# Mutating a nanobody against a glycosyl hydrolase 115 C-terminal domain-containing protein

The target is a glycosyl hydrolase 115 C-terminal domain-containing protein from Clostridiaceae.

Target sequence: MDVAIKFPICNIIACEDIAINSEQKMYICNPFTGSSGKIMKRFFTYTVIQGIPNGEQIFKIQLLDSGNKLVKQTDETKVKVEENLIRAKTQWTNIMFQQSGEHSLRVLLKCNNFFEVIGSSNLYIK

Starting nanobody, numbered sequentially along the chain: QVQLVESGGGLVQAGGSLRLSCAASRRDYTFFAKAWFRQAPGKEREFVAKIRSYGGITTYGDSVKGRFTISRDNAEYLVYLQMDSLKPEDTAVYYCAALARASNTVDSSRFDYWGQGTQVTVSS

Backbone model:
């Protein structure tokens, strides 16, 4: 197999909504990097992972607080990767933040029975 | 809550070798990267080597490149620093450190977790 697998590139962004129309066009609505409030009833994250091997992959996303402690994480998601690419929409509901400051969204990929962090982005909670 | 513990330090003659190990107190906590730093008396803490969890990608400080090797054992949640061709200038306290968030940094102030350090002394 061509292992011109470069260092994987992982991007994750929070937004208020993600819509996909009948032509498979995606609309990322009101992306944000922070919240003025400590309660978010619903939001979405859009995750793009490039340069990973094809085949079955398992990933999850973690939300950590400003002290790097877990706030919430997703269930494990199994996907069949084609063209070395994952694009994923994730819904988050009923998130209550106990601390202010720079939180993070971390994307983890399962490698040989171990999850490894492949990317993250910050989320500032006022 | 998460602590890093170094081991393997000691006294060694110039030209010799030594291997340091770093273990985390929790095996279920995932780091983005682990690194080694060192600090000689009267000097600032210096980056030695870093290994990224995914893909095992390594980065080395210029003063140790070609002589030191960072590696890991994922099954045992261990990170190692193999130090070959040791010089008296390598004498320092060596610290294990880790990043929780994705970053390409080698700046010690950006690392989230630290061990207590282990002394390495290289005699002439």
């Amino acid at each position: 197999m061509d292992v011109a697998i470069k260092f994987p590139i992982c991007n994750i962004i929070a937004c208020e909504d993600i819509a996909i129309n009948s032509e498979q066009k995606m609309y990322i609505c009101n992306p944000f990097t922070g919240s003025s409030g400590k309660i978010m009833k619903r939001f979405f994250t859009y995750t793009v992972i490039q340069g990973i091997p094809n085949g079955e992959q398992i990933f999850k996303i973690q939300l950590l607080d400003s002290g790097n402690k877990l706030v919430k994480q997703t269930d494990e998601t199994k996907v069949k990767v084609e063209e070395n690419l994952i694009r994923a929409k994730t819904q988050w509901t009923n998130i209550m933040f106990q601390q202010s400051g720079e939180h993070s969204l971390r994307v983890l990929l399962k490698c040989n029975n171990f999850f490894e962090v492949i990317g993250s982005s910050n989320l500032y909670i006022k | 809550q998460v602590q890093l513990v170094e081991s393997g330090g000691g006294l060694v003659q110039a030209g010799g070798s030594l291997r340091l190990s770093c273990a985390a107190s929790r095996r279920d906590y995932t780091f983005f990267a682990k690194a080694w730093f060192r600090q000689a008396p009267g000097k600032e803490r210096e980056f030695v080597a870093k290994i990224r969890s995914y893909g095992g990608i390594t980065t080395y400080g210029d003063s140790v490149k070609g002589r030191f090797t960072i590696s890991r054992d994922n099954a045992e949640y261990l990170v190692y620093l193999q130090m070959d061709s040791l010089k008296p200038e390598d004498t320092a306290v060596y610290y294990c450190a880790a990043l929780a968030r994705a970053s390409n940094t080698v700046d010690s102030s950006r690392f989230d977790y630290w061990g207590q350090g282990t002394q390495v002394t290289v005699s002439s």

Every structure and outcome here comes from computational prediction, and no affinity has been measured.

## The CDR loops and the patch around target Phe7

Step 1 introduces F32Y and R52F into the starting nanobody, and predicted binding is weaker. Binder Tyr32 keeps the contact Phe32 had with target Val117 and adds Phe7 and Ile118. Binder Phe52 still lies against target Phe7, but cannot replace the arginine's hydrogen bond to the Ile118 backbone. These mixed changes do not single out a cause. The template, meaning the best design so far, remains the starting sequence.

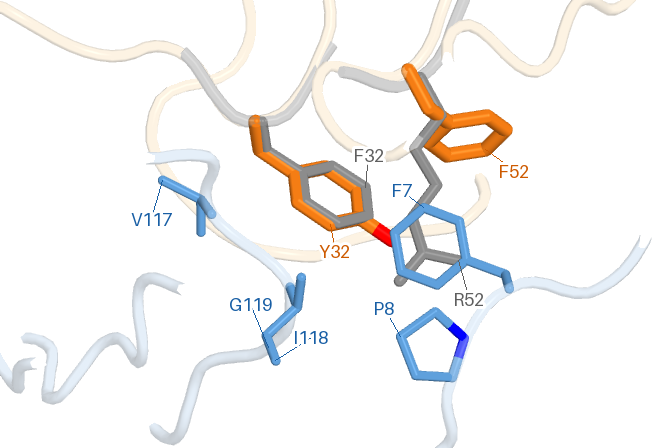
F32Y and R52F near target Phe7, Val117 and Ile118, with old side chains in gray, new ones in orange and target residues in blue. Only one of the repeated predictions is pictured each time, with dashes for its possible hydrogen bonds; the description keeps to bonds found in a majority of the models.

In step 2, Y54W and A102D are predicted to destabilize the complex severely. In the template, binder Tyr54 rests against target Pro8, Leu109, Cys111, Glu116 and Ile118, while binder Ala102 sits close to target Gly119 and Ser120. The variant cannot be placed reliably. The larger indole or the new charge may fit poorly, but their effects cannot be separated.

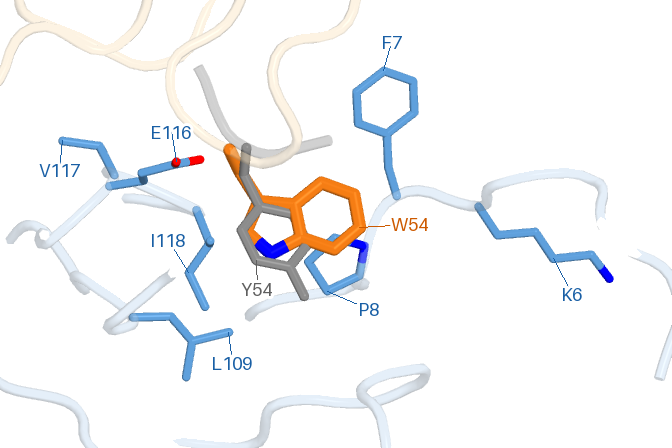
Y54W beside target Phe7, Pro8, Leu109 and Ile118.

Step 3 pairs Y54N with I57F, and predicted affinity decreases. Binder Asn54 hydrogen-bonds to target Glu116 and still touches Ile118, but gives up Pro8, Leu109 and Cys111. Binder Phe57 keeps the isoleucine's contact with target Phe7 and adds Val3. That gain probably cannot repay the loss of a ring covering a largely nonpolar patch.

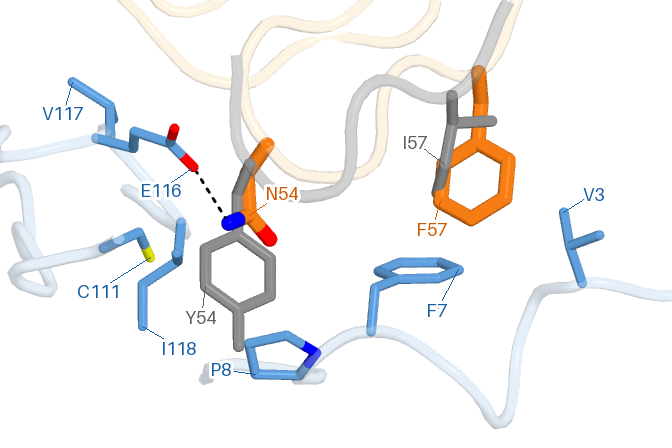
Y54N and I57F with target Val3, Phe7, Glu116 and Ile118.

With T30R, F32I and R101N in step 4, the modelled interface deteriorates sharply. In the template, binder Thr30 and Phe32 both touch target Val117, and binder Arg101 hydrogen-bonds to target Asn68, Asn122 and the backbones of Asp65, Glu102 and His103. No dependable pose emerges for the variant. Asparagine is probably too short to span that network, although either CDR1 mutation could also contribute.

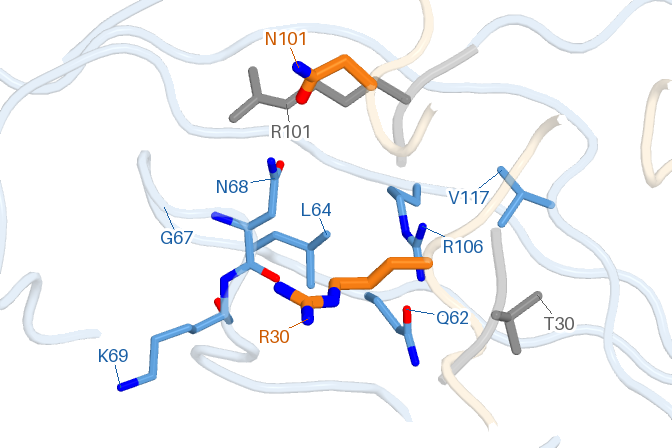
T30R and R101N laid onto the template's pose, near target Asn68, Arg106 and Val117.

Step 5 tries Y29M and Y54K, and predicted binding is much weaker. Methionine lacks the hydroxyl available to binder Tyr29 for its hydrogen bond to the target Asn68 backbone. Lysine would bring a charge to the mostly nonpolar surface under binder Tyr54. Both explanations are inferred from the template, because the variant's position is uncertain.

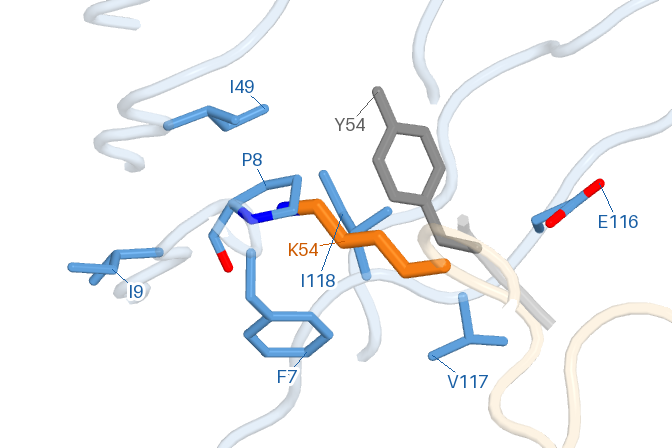
Y54K superimposed on the template's pose, beside target Phe7, Pro8, Glu116 and Ile118.

## Around target Arg106

Step 6 combines R52I and A100V, and the modelled interface improves. Binder Val100 retains the alanine's contact with target Asn68 and its backbone hydrogen bond to Arg106, and now also packs against that arginine. Binder Ile52 keeps target Phe7 but loses the bond to Ile118.

Elsewhere, binder Ser53 gains a hydrogen bond to target Glu116, binder Thr30 stops packing against target Glu116 and Val117, and binder Arg101 loses its bond to target Asn68. The valine's added packing is a plausible benefit, though it is not tested alone. Both mutations enter the template.

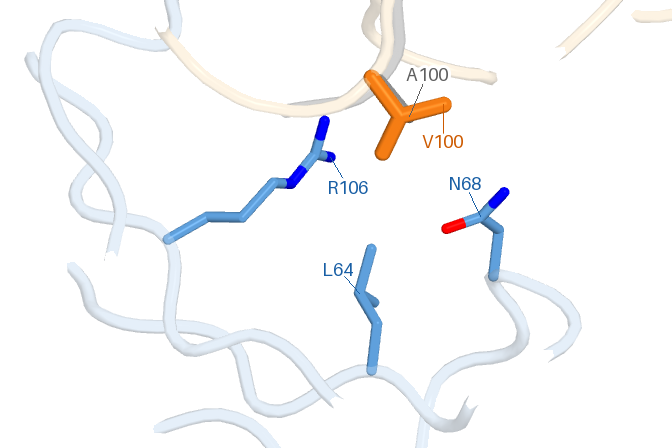
A100V beside target Leu64, Asn68 and Arg106.

Step 7 adds T30G, F32Y and R110K, and predicted affinity increases. Binder Gly30 gives up the threonine's contact with target Leu108 but preserves the backbone bond to Arg106. Its neighbours Tyr29 and Phe31 gain backbone hydrogen bonds to target Arg106 and Glu116, respectively, suggesting that glycine lets CDR1 settle against the strands.

Binder Tyr32 touches target Val117 without the phenylalanine's Phe7 contact, and binder position 110 makes no steady contact before or after. The new Ser53 bond and Val100 packing from step 6 disappear. All three mutations are carried forward and share the credit.

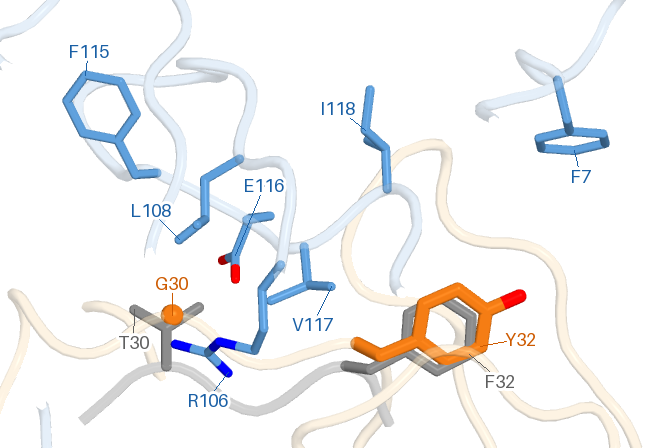
T30G and F32Y with target Arg106, Leu108, Glu116 and Val117.

G55A and R101Y, in step 8, are predicted to destabilize the complex greatly. Binder Tyr101 hydrogen-bonds to target Asn68 and Ser104, replacing the arginine's bonds to Asn122 and the Glu102 backbone. Next to it, binder Ala102 loses its hold on target Gly119 and Ser120, and the CDR1 contacts shift. Binder Ala55 only grazes target Ile5, where glycine had no steady contact. The likelier cause is a displaced CDR3, for which the new hydrogen bonds do not compensate.

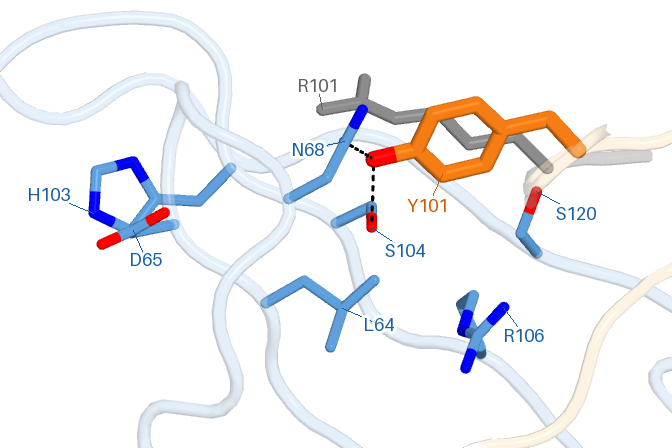
R101Y among target Asn68, Ser104, Arg106 and Ser120.

Step 9 makes G30F and A102N, and predicted affinity decreases steeply. In the template, both small residues hydrogen-bond through their backbones, binder Gly30 to target Arg106 and binder Ala102 to target Ser120. Larger side chains may prevent such a close approach, though no trustworthy model of the variant shows this. The step 7 design remains the template.

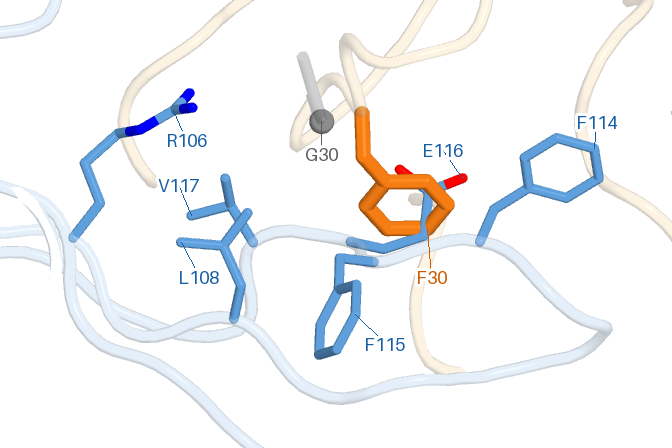
G30F laid onto the template's pose, near target Arg106, Leu108 and Glu116.

## The strand carrying target Glu116 and its surroundings

When step 10 introduces Y32H and S53V, the modelled interface deteriorates. Binder His32 keeps the contact with target Val117, adds a hydrogen bond to its backbone and reaches Phe7. Binder Val53 touches target Glu116, as serine did. However, Glu116 loses its hydrogen bonds to binder Phe31 and Tyr77 while gaining one to the binder Tyr54 backbone. A branched nonpolar neighbour may disturb this acidic residue, but the histidine cannot be excluded.

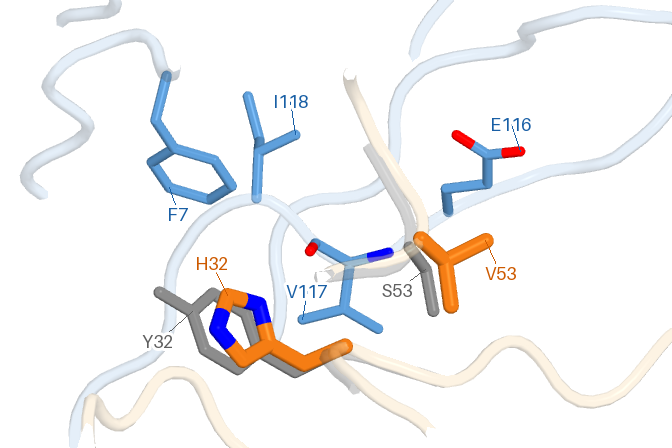
Y32H and S53V beside target Phe7, Glu116 and Val117.

Step 11 tests I57M and R101L, and predicted binding is far weaker. Binder Met57 loses the isoleucine's marginal contact with target Phe7. Binder Leu101 lies against target Ser104 and Arg106, but its side chain cannot hydrogen-bond to Glu102 or Asn122. Binder Phe31 also loses its backbone bonds to target Glu116 and Val117. The resemblance to step 8 suggests that Arg101 helps position the whole nanobody.

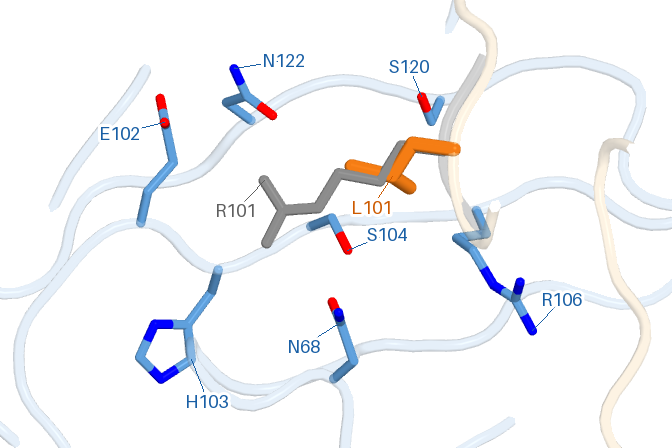
R101L with target Glu102, Ser104, Arg106 and Asn122.

In step 12, Y29I, Y54M and I57K are together predicted to destabilize the complex strongly. They remove the binder tyrosines that bond to the target Asn68 backbone and cover target Pro8, Leu109, Cys111 and Ile118, and they put a charge near target Phe7. Without a reliable pose, any of these changes could be responsible.

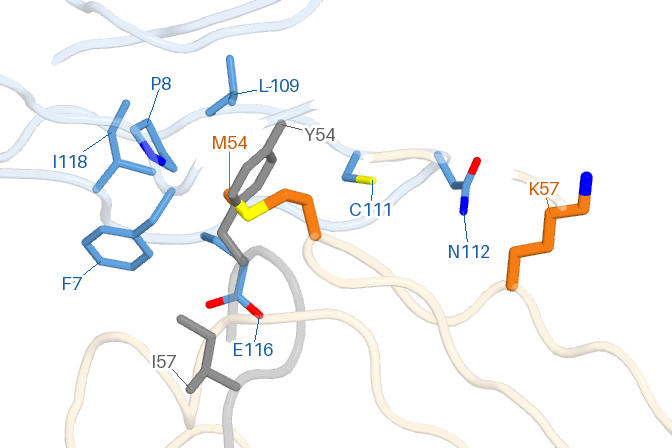
Y54M and I57K near target Phe7, Pro8, Leu109 and Ile118.

Step 13 brings in G30Y, Y32V and S53Y, and the modelled interface deteriorates badly. Large rings replace small binder residues next to target Arg106 and Glu116, while the binder ring touching target Val117 is removed. Crowding at position 30 would agree with step 9, but the variant has no well-defined placement to confirm it. The template is unchanged.

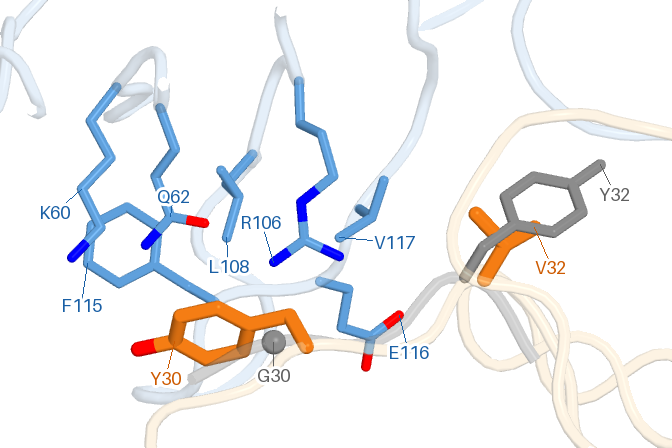
G30Y and Y32V with target Arg106, Leu108, Glu116 and Val117.

## The CDR2 and CDR3 contacts

With I52F and N104R, step 14 is predicted to stabilize the complex. Binder Ile52 has no steady target contact in the current template, whereas Phe52 reaches target Phe7, a suitable aromatic partner. Binder position 104 makes no lasting contact as either residue. Elsewhere, binder Tyr32 gains target Ile118, binder Ala102 packs against target Ser120, and binder Arg101 recovers its bond to target Asn68.

Ring packing is the more visible explanation, though an indirect effect of Arg104 is possible. Both mutations join the template. It now contains Tyr32 and Phe52, the pair that lost in step 1, so their value appears to depend on the surrounding sequence and on what they replace.

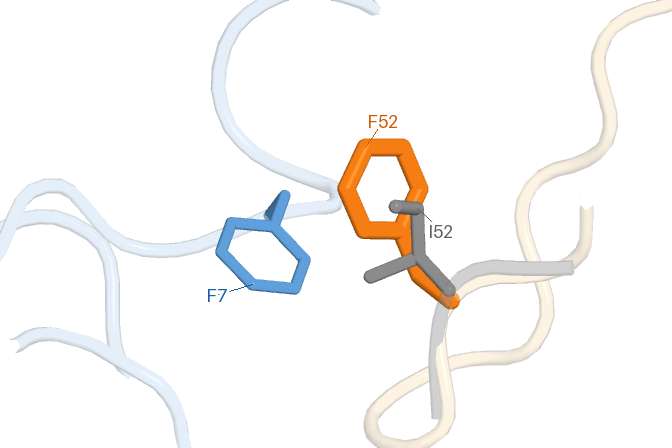
I52F beside target Phe7.

Step 15 substitutes V100Q and R101Q, and predicted affinity decreases sharply. In the template, binder Val100 touches target Asn68, and binder Arg101 bonds to target Asn68, Asn122 and the Glu102 backbone. The variant cannot be positioned with confidence. Glutamine is polar but lacks arginine's reach and charge, which may explain the loss, although the change at position 100 could also matter.

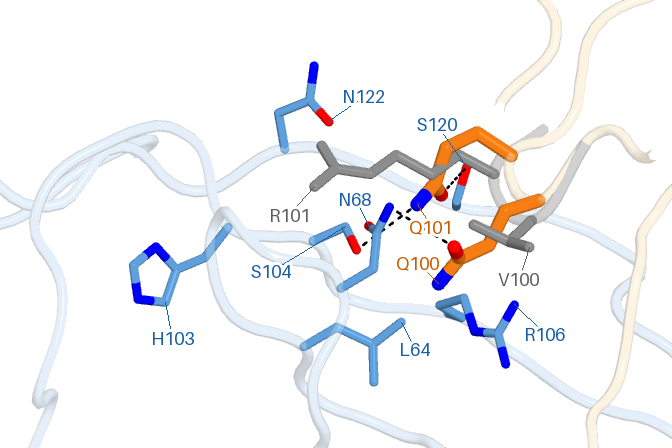
V100Q and R101Q among target Asn68, Ser104, Arg106 and Asn122.

After S53I, Y54F and I57L in step 16, predicted binding is much weaker. In the template, binder Ser53 touches target Glu116, binder Tyr54 covers the nonpolar patch, and binder Ile57 meets target Phe7. No reliable pose is available, so contacts cannot explain the size of the loss. Isoleucine beside Glu116 recalls the valine of step 10, and the tyrosine hydroxyl is not tested alone. None of these mutations is kept.

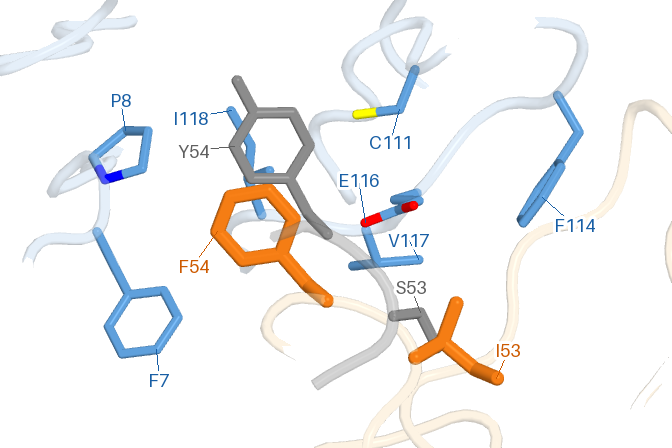
S53I and Y54F with target Phe7, Pro8, Glu116 and Ile118.

## The interface as a whole

The best design is the template from step 14, which differs from the start by T30G, F32Y, R52F, A100V, N104R and R110K. Its predicted binding is much stronger than that of the starting nanobody, and its interface is modelled with confidence.

Final sequence: QVQLVESGGGLVQAGGSLRLSCAASRRDYGFYAKAWFRQAPGKEREFVAKIFSYGGITTYGDSVKGRFTISRDNAEYLVYLQMDSLKPEDTAVYYCAALVRASRTVDSSKFDYWGQGTQVTVSS

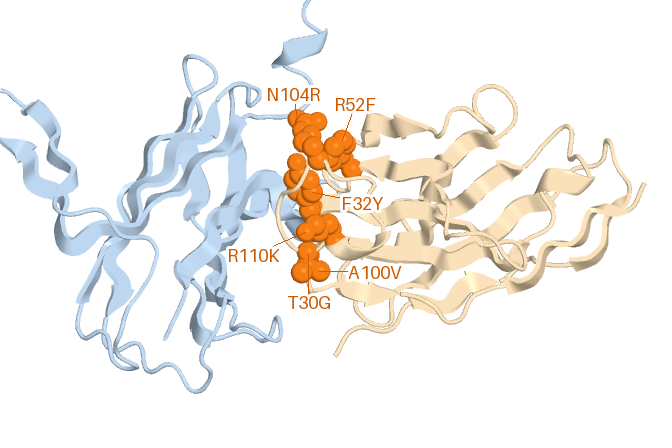
The final complex, with the target in pale blue, the binder in pale orange and side chains that differ from the start as orange spheres.

The predictions favor a binder that covers the target's nonpolar patch with rings. Binder Tyr54 spans target Phe7, Pro8, Leu109, Cys111 and Ile118, while binder Tyr32, Phe52 and Ile57 gather around Phe7. They also favor small residues where the loops approach the target's strands. Binder Gly30 lies in a stretch whose backbone bonds to target Arg106, Glu116 and Val117, binder Ser53 sits beside target Glu116, and binder Ala102 meets target Gly119 and Ser120. Framework Tyr77 of the binder adds a hydrogen bond to Glu116. In CDR3, the preferred arrangement is a compact Val100 followed by Arg101, whose long side chain reaches target Asn68, Asn122 and the Glu102 backbone.

The predictions disfavor bulky residues at binder positions 30 and 53, larger polar residues at 102, and every tested replacement of Tyr54 or Arg101. Because each step changes several residues, these preferences are inferred from combinations, and they are best supported at positions 54 and 101, where many different substitutions accompany weaker predicted binding.